# Side-chain replacements in a nanobody against an Algoriella N-acetyltransferase

The target was a RimJ/RimL family protein N-acetyltransferase from Algoriella: MHHLKFETERLIIEPMTKEDTDFIYQLVNTEGWLKNIGDRKVNTKEDATAYIKKIVNNSNYTYLVFKQKENQQPLGLVTLIKRDYLEDYDIGFAILPEFEKKGFAYEASKKLMEIIETENICTKVFAITLPENTPSILLIKKLGLTYVNEIHEDNETLSVYQKVF

The starting binder was a nanobody (VHH): QVKLEESGGGLVQAGGSLRLSCAASGRTISTFESGWFRQTPGKERELVAAILQNVGITHYADSVKGRFTISRDNAKSTVYLQMNSLKPEDTAVYYCAATDASTFDEYWGPGTQVTVSS

Predicted complex (target, then binder):
């Protein structure tokens, strides 16, 4: 049932489903994903299907795929994740390398921020990223999030940003 | 076996309100997406409202925006449709639907009649 859908100028944004297996397999194995997000051990298409089912079946995770409106080409993800160590959702984004630096990730993320505010999903939103992930930090700041602190997870230091609505 | 059942339909005067409920019975499922649809005789079933069950993000048909509100009970995979400022054009059989997060199977209720009189 693919009936929940949002549109921007160039994008369609809709919930991730099992039909996104090939795209997810490609996305989670990009150099950017492995470096900045982490290896999800998705080595086969069957692993990608299992990963999708795990995410969709987890009440803390919401993954939305954004696609080019013109041709339905999947480009990336925007995410909302409720983490135990944050009092509210964190927003995330990832995009295939060939579509980087064209404003797509920002366009999709901005739409998600508008939805969160309009529907009162939460009163504040977080973003966490590696301190050296300059492209993500620039996008996070462009969305209006400001630095809060650092945290330690799995022997990594992560920068925390927030926006209060 | 999963069964969905709508309740709260009936006859109401224009300008009135109704609250529909969609209760699940049988096997408990983890619901990914839920929706309300409606159908008038001779027309295709149309989306009224949808919700992503876990996060609560919603989508509405233009004809009902501002008048109808979809909501959910996270503990019971139950959804509601609050229908305010009802118009005769809202007269239809209303169906609830849910998608199982584990299998992506769709389940539908048998429908409930809503009739809005002038």
């Amino acid at each position: 049932m693919h009936h929940l859908k949002f549109e921007t100028e160039r994008l369609i944004i809709e919930p991730m489903t099992k039909e996104d297996t090939d795209f997810i397999y490609q996305l989670v194995n990009t150099e950017g994903w492995l470096k900045n997000i982490g290896d999800r051990k998705v080595n086969t298409k069957e692993d990608a299907t299992a990963y999708i089912k795990k995410i969709v079946n987890n009440s803390n995770y919401t993954y939305l795929v954004f696609k080019q409106k013109e041709n339905q080409q999947p480009l990336g993800l925007v995410t909302l994740i409720k983490r135990d160590y944050l009092e509210d959702y964190d927003i995330g984004f990832a995009i295939l390398p060939e579509f980087e630096k064209k404003g797509f990730a920002y366009e999709a993320s901005k739409k998600l921020m508008e939805i969160i505010e309009t529907e009162n999903i939460c009163t504040k939103v977080f973003a966490i990223t590696l301190p050296e992930n300059t492209p993500s930090i620039l996008l996070i700041k462009k969305l209006g999030l400001t630095y809060v602190n650092e945290i330690h997870e799995d022997n990594e230091t992560l920068s925390v940003y927030q926006k209060v609505f | 076996q999963v069964k969905l059942e709508e309740s709260g339909g009936g006859l109401v005067q224009a300008g009135g309100s109704l609250r529909l409920s969609c209760a699940a019975s049988g096997r408990t499922i983890s619901t990914f997406e839920s929706g309300w649809f409606r159908q008038t005789p001779g027309k295709e079933r149309e989306l009224v409202a949808a919700i992503l069950q876990n996060v609560g993000i919603t989508h509405y048909a233009d004809s009902v925006k501002g008048r109808f509100t979809i909501s959910r009970d996270n503990a019971k995979s139950t959804v509601y449709l609050q229908m305010n400022s009802l118009k005769p054009e809202d007269t239809a059989v209303y169906y609830c639907a849910a998608t199982d997060a584990s299998t992506f199977d769709e389940y539908w209720g048998p429908g409930t009649q809503v009739t809005v009189s002038s």

In the starting model, the nanobody's binding loops CDR1 and CDR3 lay against target Pro15, Thr17, Val56 and Asn57. CDR2 reached target Phe6, Thr62 and the helix carrying Ile115 and Glu119, while framework residues met target His3. Numbering is sequential along each chain and follows no antibody scheme.

All structures and binding outcomes here were computed, and none was measured. Each mutant was built from and compared with the best design so far, called the reference.

## I57T

Predicted affinity fell sharply with I57T in CDR2. Binder Ile57 had nestled against target Phe6, Ile115 and Ile121, whereas the mutant could not be placed reliably. Threonine is smaller and more polar, so it probably covered this hydrophobic patch poorly.

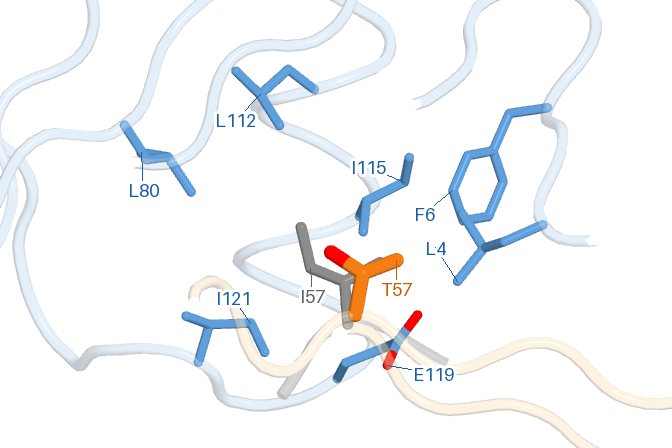
I57T laid onto the reference pose, with the old side chain in gray, the new one in orange and target residues, including Phe6, Ile115 and Ile121, in blue. These views use one predicted model apiece and draw its polar contacts as dashes; the description keeps to bonds found in a majority of the models.

## A98L

The CDR3 mutant A98L ranked far worse. Binder Ala98 had made no consistent target contact, and the mutant's placement was uncertain, so contacts did not explain the loss. The larger leucine may have crowded the base of the loop.

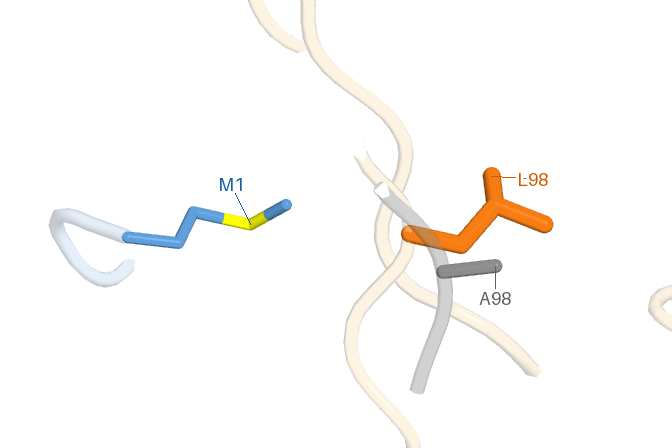
A98L, shown with target Met1.

## T58I

T58I, in CDR2, had a strongly negative predicted effect. Binder Thr58 had hydrogen-bonded to target Glu119 through both backbone and side chain. Isoleucine keeps the branched shape but has no hydroxyl to offer the carboxylate, which may be why no dependable complex emerged.

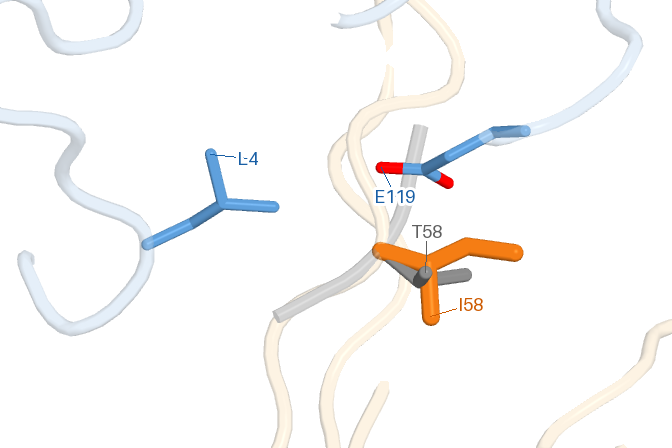
T58I laid onto the reference pose, with target Leu4 and Glu119.

## T58N

With T58N, predicted affinity also dropped steeply, and the binding mode was unresolved. Asparagine can donate hydrogen bonds, so polarity alone seemed insufficient. Together, the two replacements suggested that target Glu119 favored a hydroxyl held just where threonine puts it.

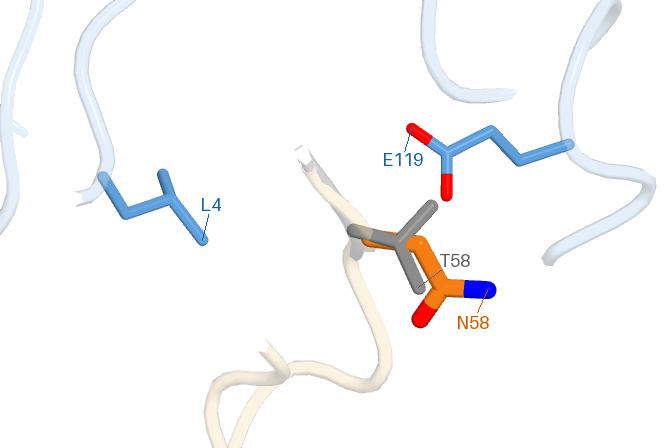
T58N superimposed on the reference pose, with target Leu4 and Glu119.

## I57V

The CDR2 replacement I57V ranked far worse than the reference. Valine remains hydrophobic but is one carbon shorter, and perhaps could not span target Phe6, Ile115 and Ile121. The model was too uncertain to confirm this.

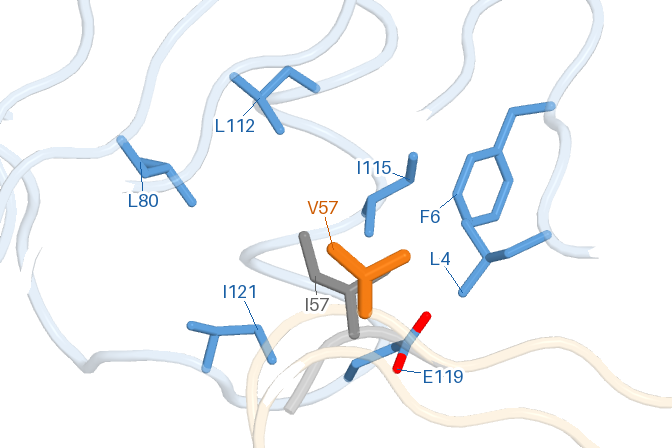
I57V laid onto the reference pose, with target Phe6, Ile115 and Ile121.

## T99H

Predicted affinity fell with T99H in CDR3. Binder Thr99 had only grazed target Met1, and the mutant had no trustworthy placement. So slight a contact explained little, though the bulkier ring might have disturbed the loop.

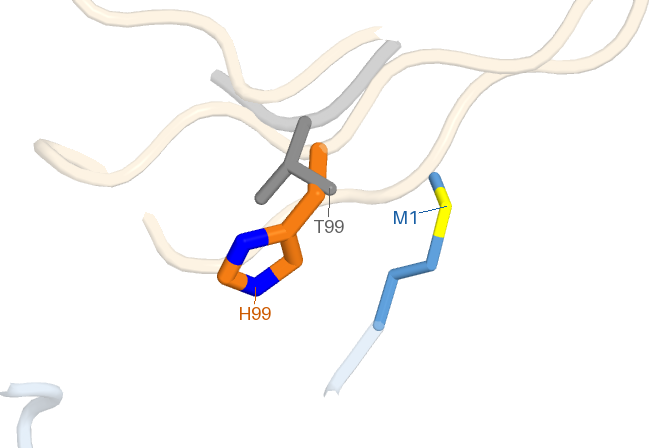
T99H overlaid on the reference pose, with target Met1.

## E106Q

For E106Q in CDR3, the predicted effect was large and negative. Binder Glu106 had rested against target Met1 and hydrogen-bonded to its backbone, but the mutant's contacts could not be assigned. Glutamine has a similar shape without the charge, so an attraction to the target's amino terminus may have been lost.

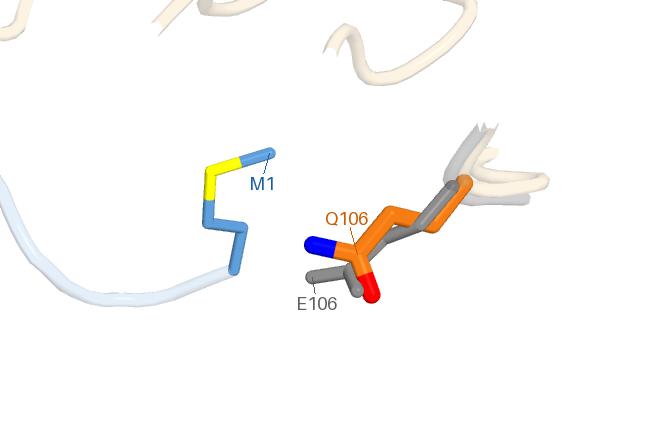
E106Q laid onto the reference pose, with target Met1.

## I57L

I57L ranked worse, though by less than the other replacements at this position, and its pose was again doubtful. Leucine preserves isoleucine's volume but moves its branch. The patch around target Phe6, Ile115 and Ile121 therefore seemed sensitive to shape as well as size.

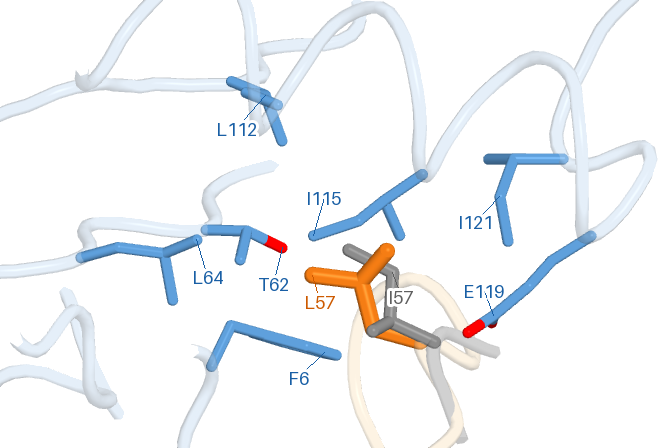
I57L, with target residues including Phe6, Ile115 and Ile121.

## I51T

A large fall in predicted affinity followed I51T in CDR2. Binder Ile51 had merely brushed target Leu4, yet the mutant lacked a convincing pose. This position usually points into the nanobody core, so a small polar residue may have weakened the loop's support.

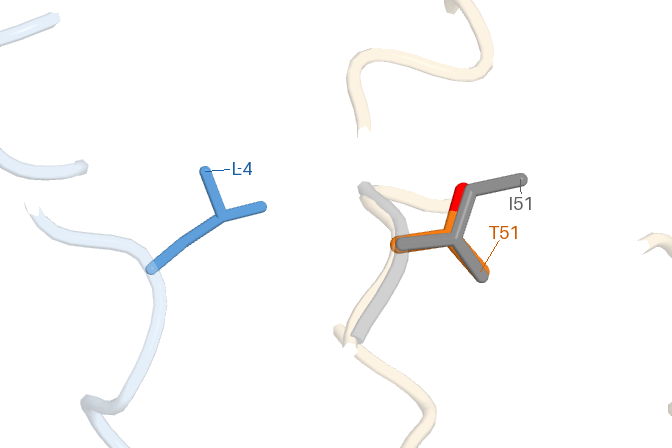
I51T, shown with target Leu4.

## I51L

The predicted effect of I51L was negative, but milder than that of I51T. Leucine kept the same glancing contact with target Leu4, leaving the loss unexplained by contacts. Both results fitted an internal role best served by isoleucine's bulk and branching.

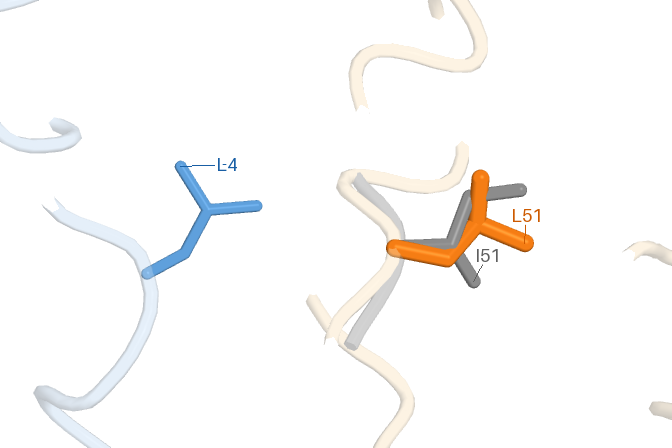
I51L, shown with target Leu4.

## L52A

The CDR2 mutant L52A ranked far worse. Binder Leu52 had leaned on the ring of target Pro15, and with alanine the complex was poorly defined. A lone methyl group probably could not reach that nonpolar surface.

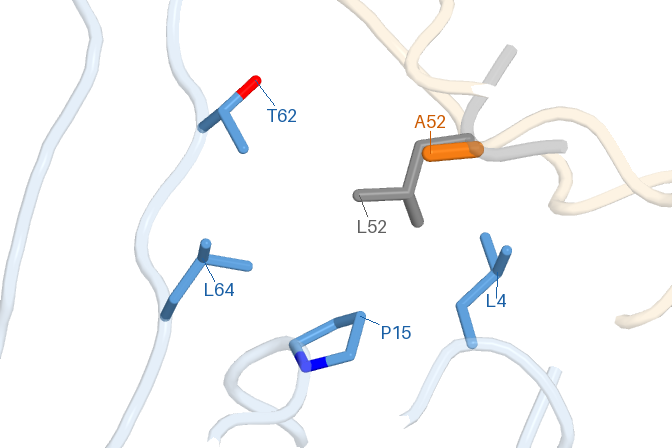
L52A, with target Leu4, Pro15, Thr62 and Leu64.

## V55L

V55L, also in CDR2, lowered predicted affinity, so the starting design remained the reference. Binder Val55 had sat against target Thr62, while the mutant could not be positioned with confidence. The longer leucine may have fitted awkwardly against this strand.

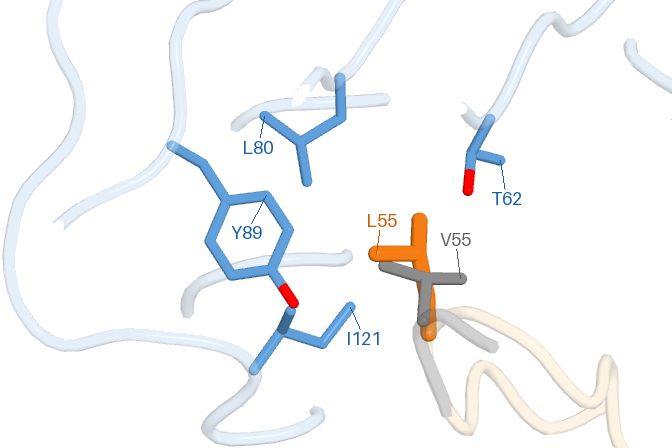
V55L, with target Thr62, Leu80, Tyr89 and Ile121.

## S102D

Predicted affinity rose with S102D in CDR3, and this mutant became the reference. Like serine, binder Asp102 hydrogen-bonded to target Asn57, whose amide may have found the carboxylate a better acceptor. In CDR2, binder Asn54 also gained hydrogen bonds to the backbone of target Val56 and Asn58, so some benefit could have come from a small shift in seating.

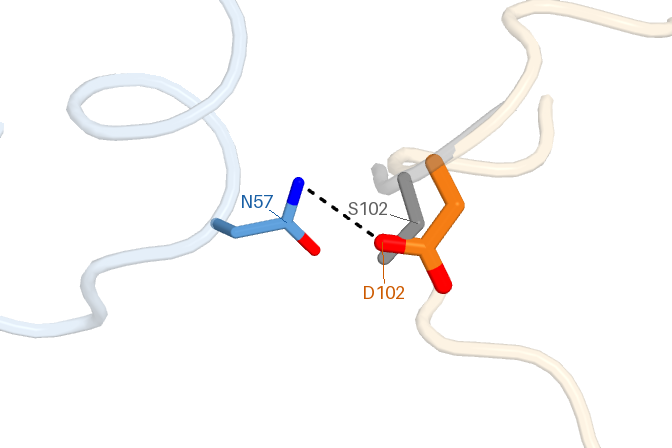
S102D, shown with target Asn57.

## F32Y

F32Y, in CDR1, had a positive predicted effect and was carried forward with S102D. Binder Phe32 had contacted target Pro15, Thr17 and Val56. Tyrosine kept Pro15 and Val56, exchanged Thr17 for Met16, and hydrogen-bonded to the Met16 backbone. Adding a polar anchor while retaining the ring apparently outweighed the loss of the bond between binder Asn54 and target Val56.

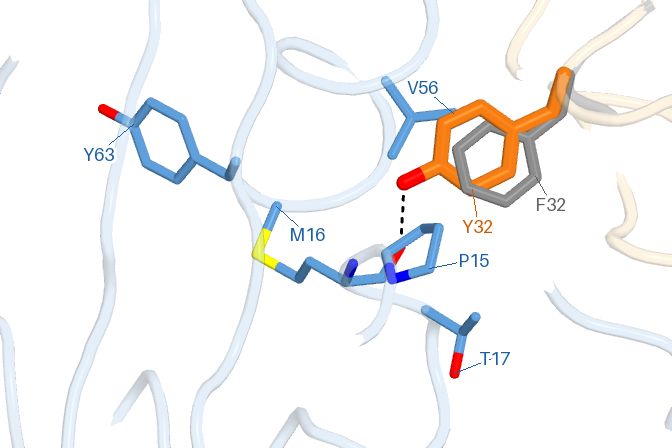
F32Y, with target Pro15, Met16, Thr17, Val56 and Tyr63.

## E33A

The CDR1 replacement E33A ranked better and was kept. In the reference, binder Glu33 had lain against target His3 and Pro15, hydrogen-bonding to His3 and the Leu4 backbone. Alanine only skimmed Leu4, so the contacts did not account for the gain. Possibly, stripping water from the charged glutamate had cost more than its hydrogen bonds repaid.

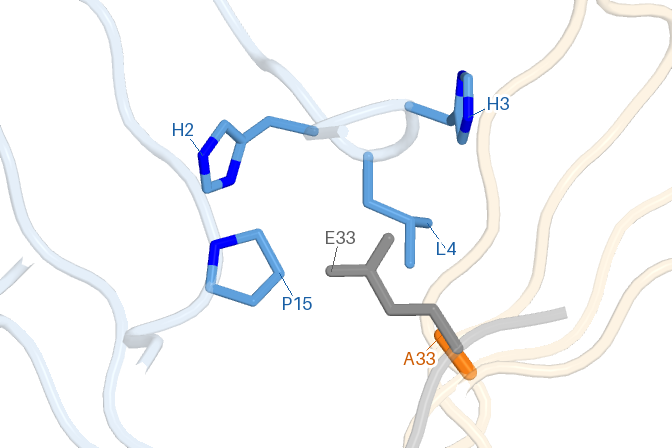
E33A, with target His2, His3, Leu4 and Pro15.

## F32Y+E33A+S102D

The best design carried F32Y+E33A+S102D: QVKLEESGGGLVQAGGSLRLSCAASGRTISTYASGWFRQTPGKERELVAAILQNVGITHYADSVKGRFTISRDNAKSTVYLQMNSLKPEDTAVYYCAATDADTFDEYWGPGTQVTVSS

It ranked far better than the starting nanobody, and its interface was predicted with confidence. Binder Ser30, Asp102 and the Ala101 backbone all hydrogen-bonded to target Asn57, while the Asp102 backbone bonded to target Lys53.

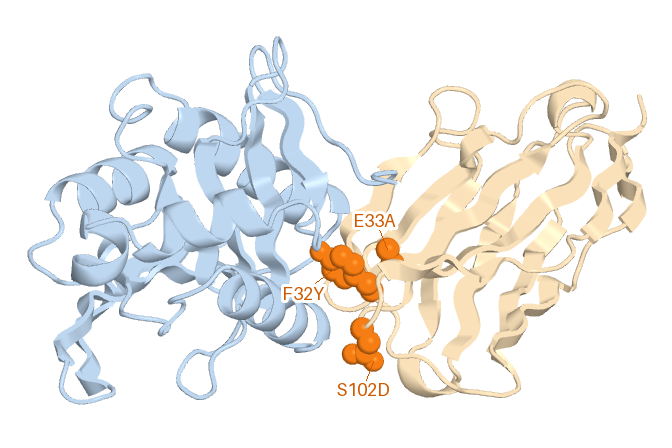
The whole final complex, with the target in pale blue, the binder in pale orange and the side chains of F32Y+E33A+S102D as orange spheres.

## What this target wants from a binder

The predictions favored closely fitted hydrophobic side chains in CDR2: Ile57 against target Phe6, Ile115 and Ile121, Leu52 against target Pro15, and compact Val55 against target Thr62. They also favored keeping the hydroxyl of binder Thr58 for target Glu119.

In the other loops, they preferred a tyrosine at binder position 32 that could reach the target Met16 backbone, alanine over glutamate at 33, and an aspartate at 102 facing target Asn57.

They argued against shrinking or reshaping binder Ile57, truncating Leu52, lengthening Val55 or replacing Thr58. Neutralizing binder Glu106 was costly in the starting design, although that residue was not among the final contacts. Altering binder Ile51 or enlarging Ala98 or Thr99 was also disfavored, so having little contact with the target did not make a position free to change.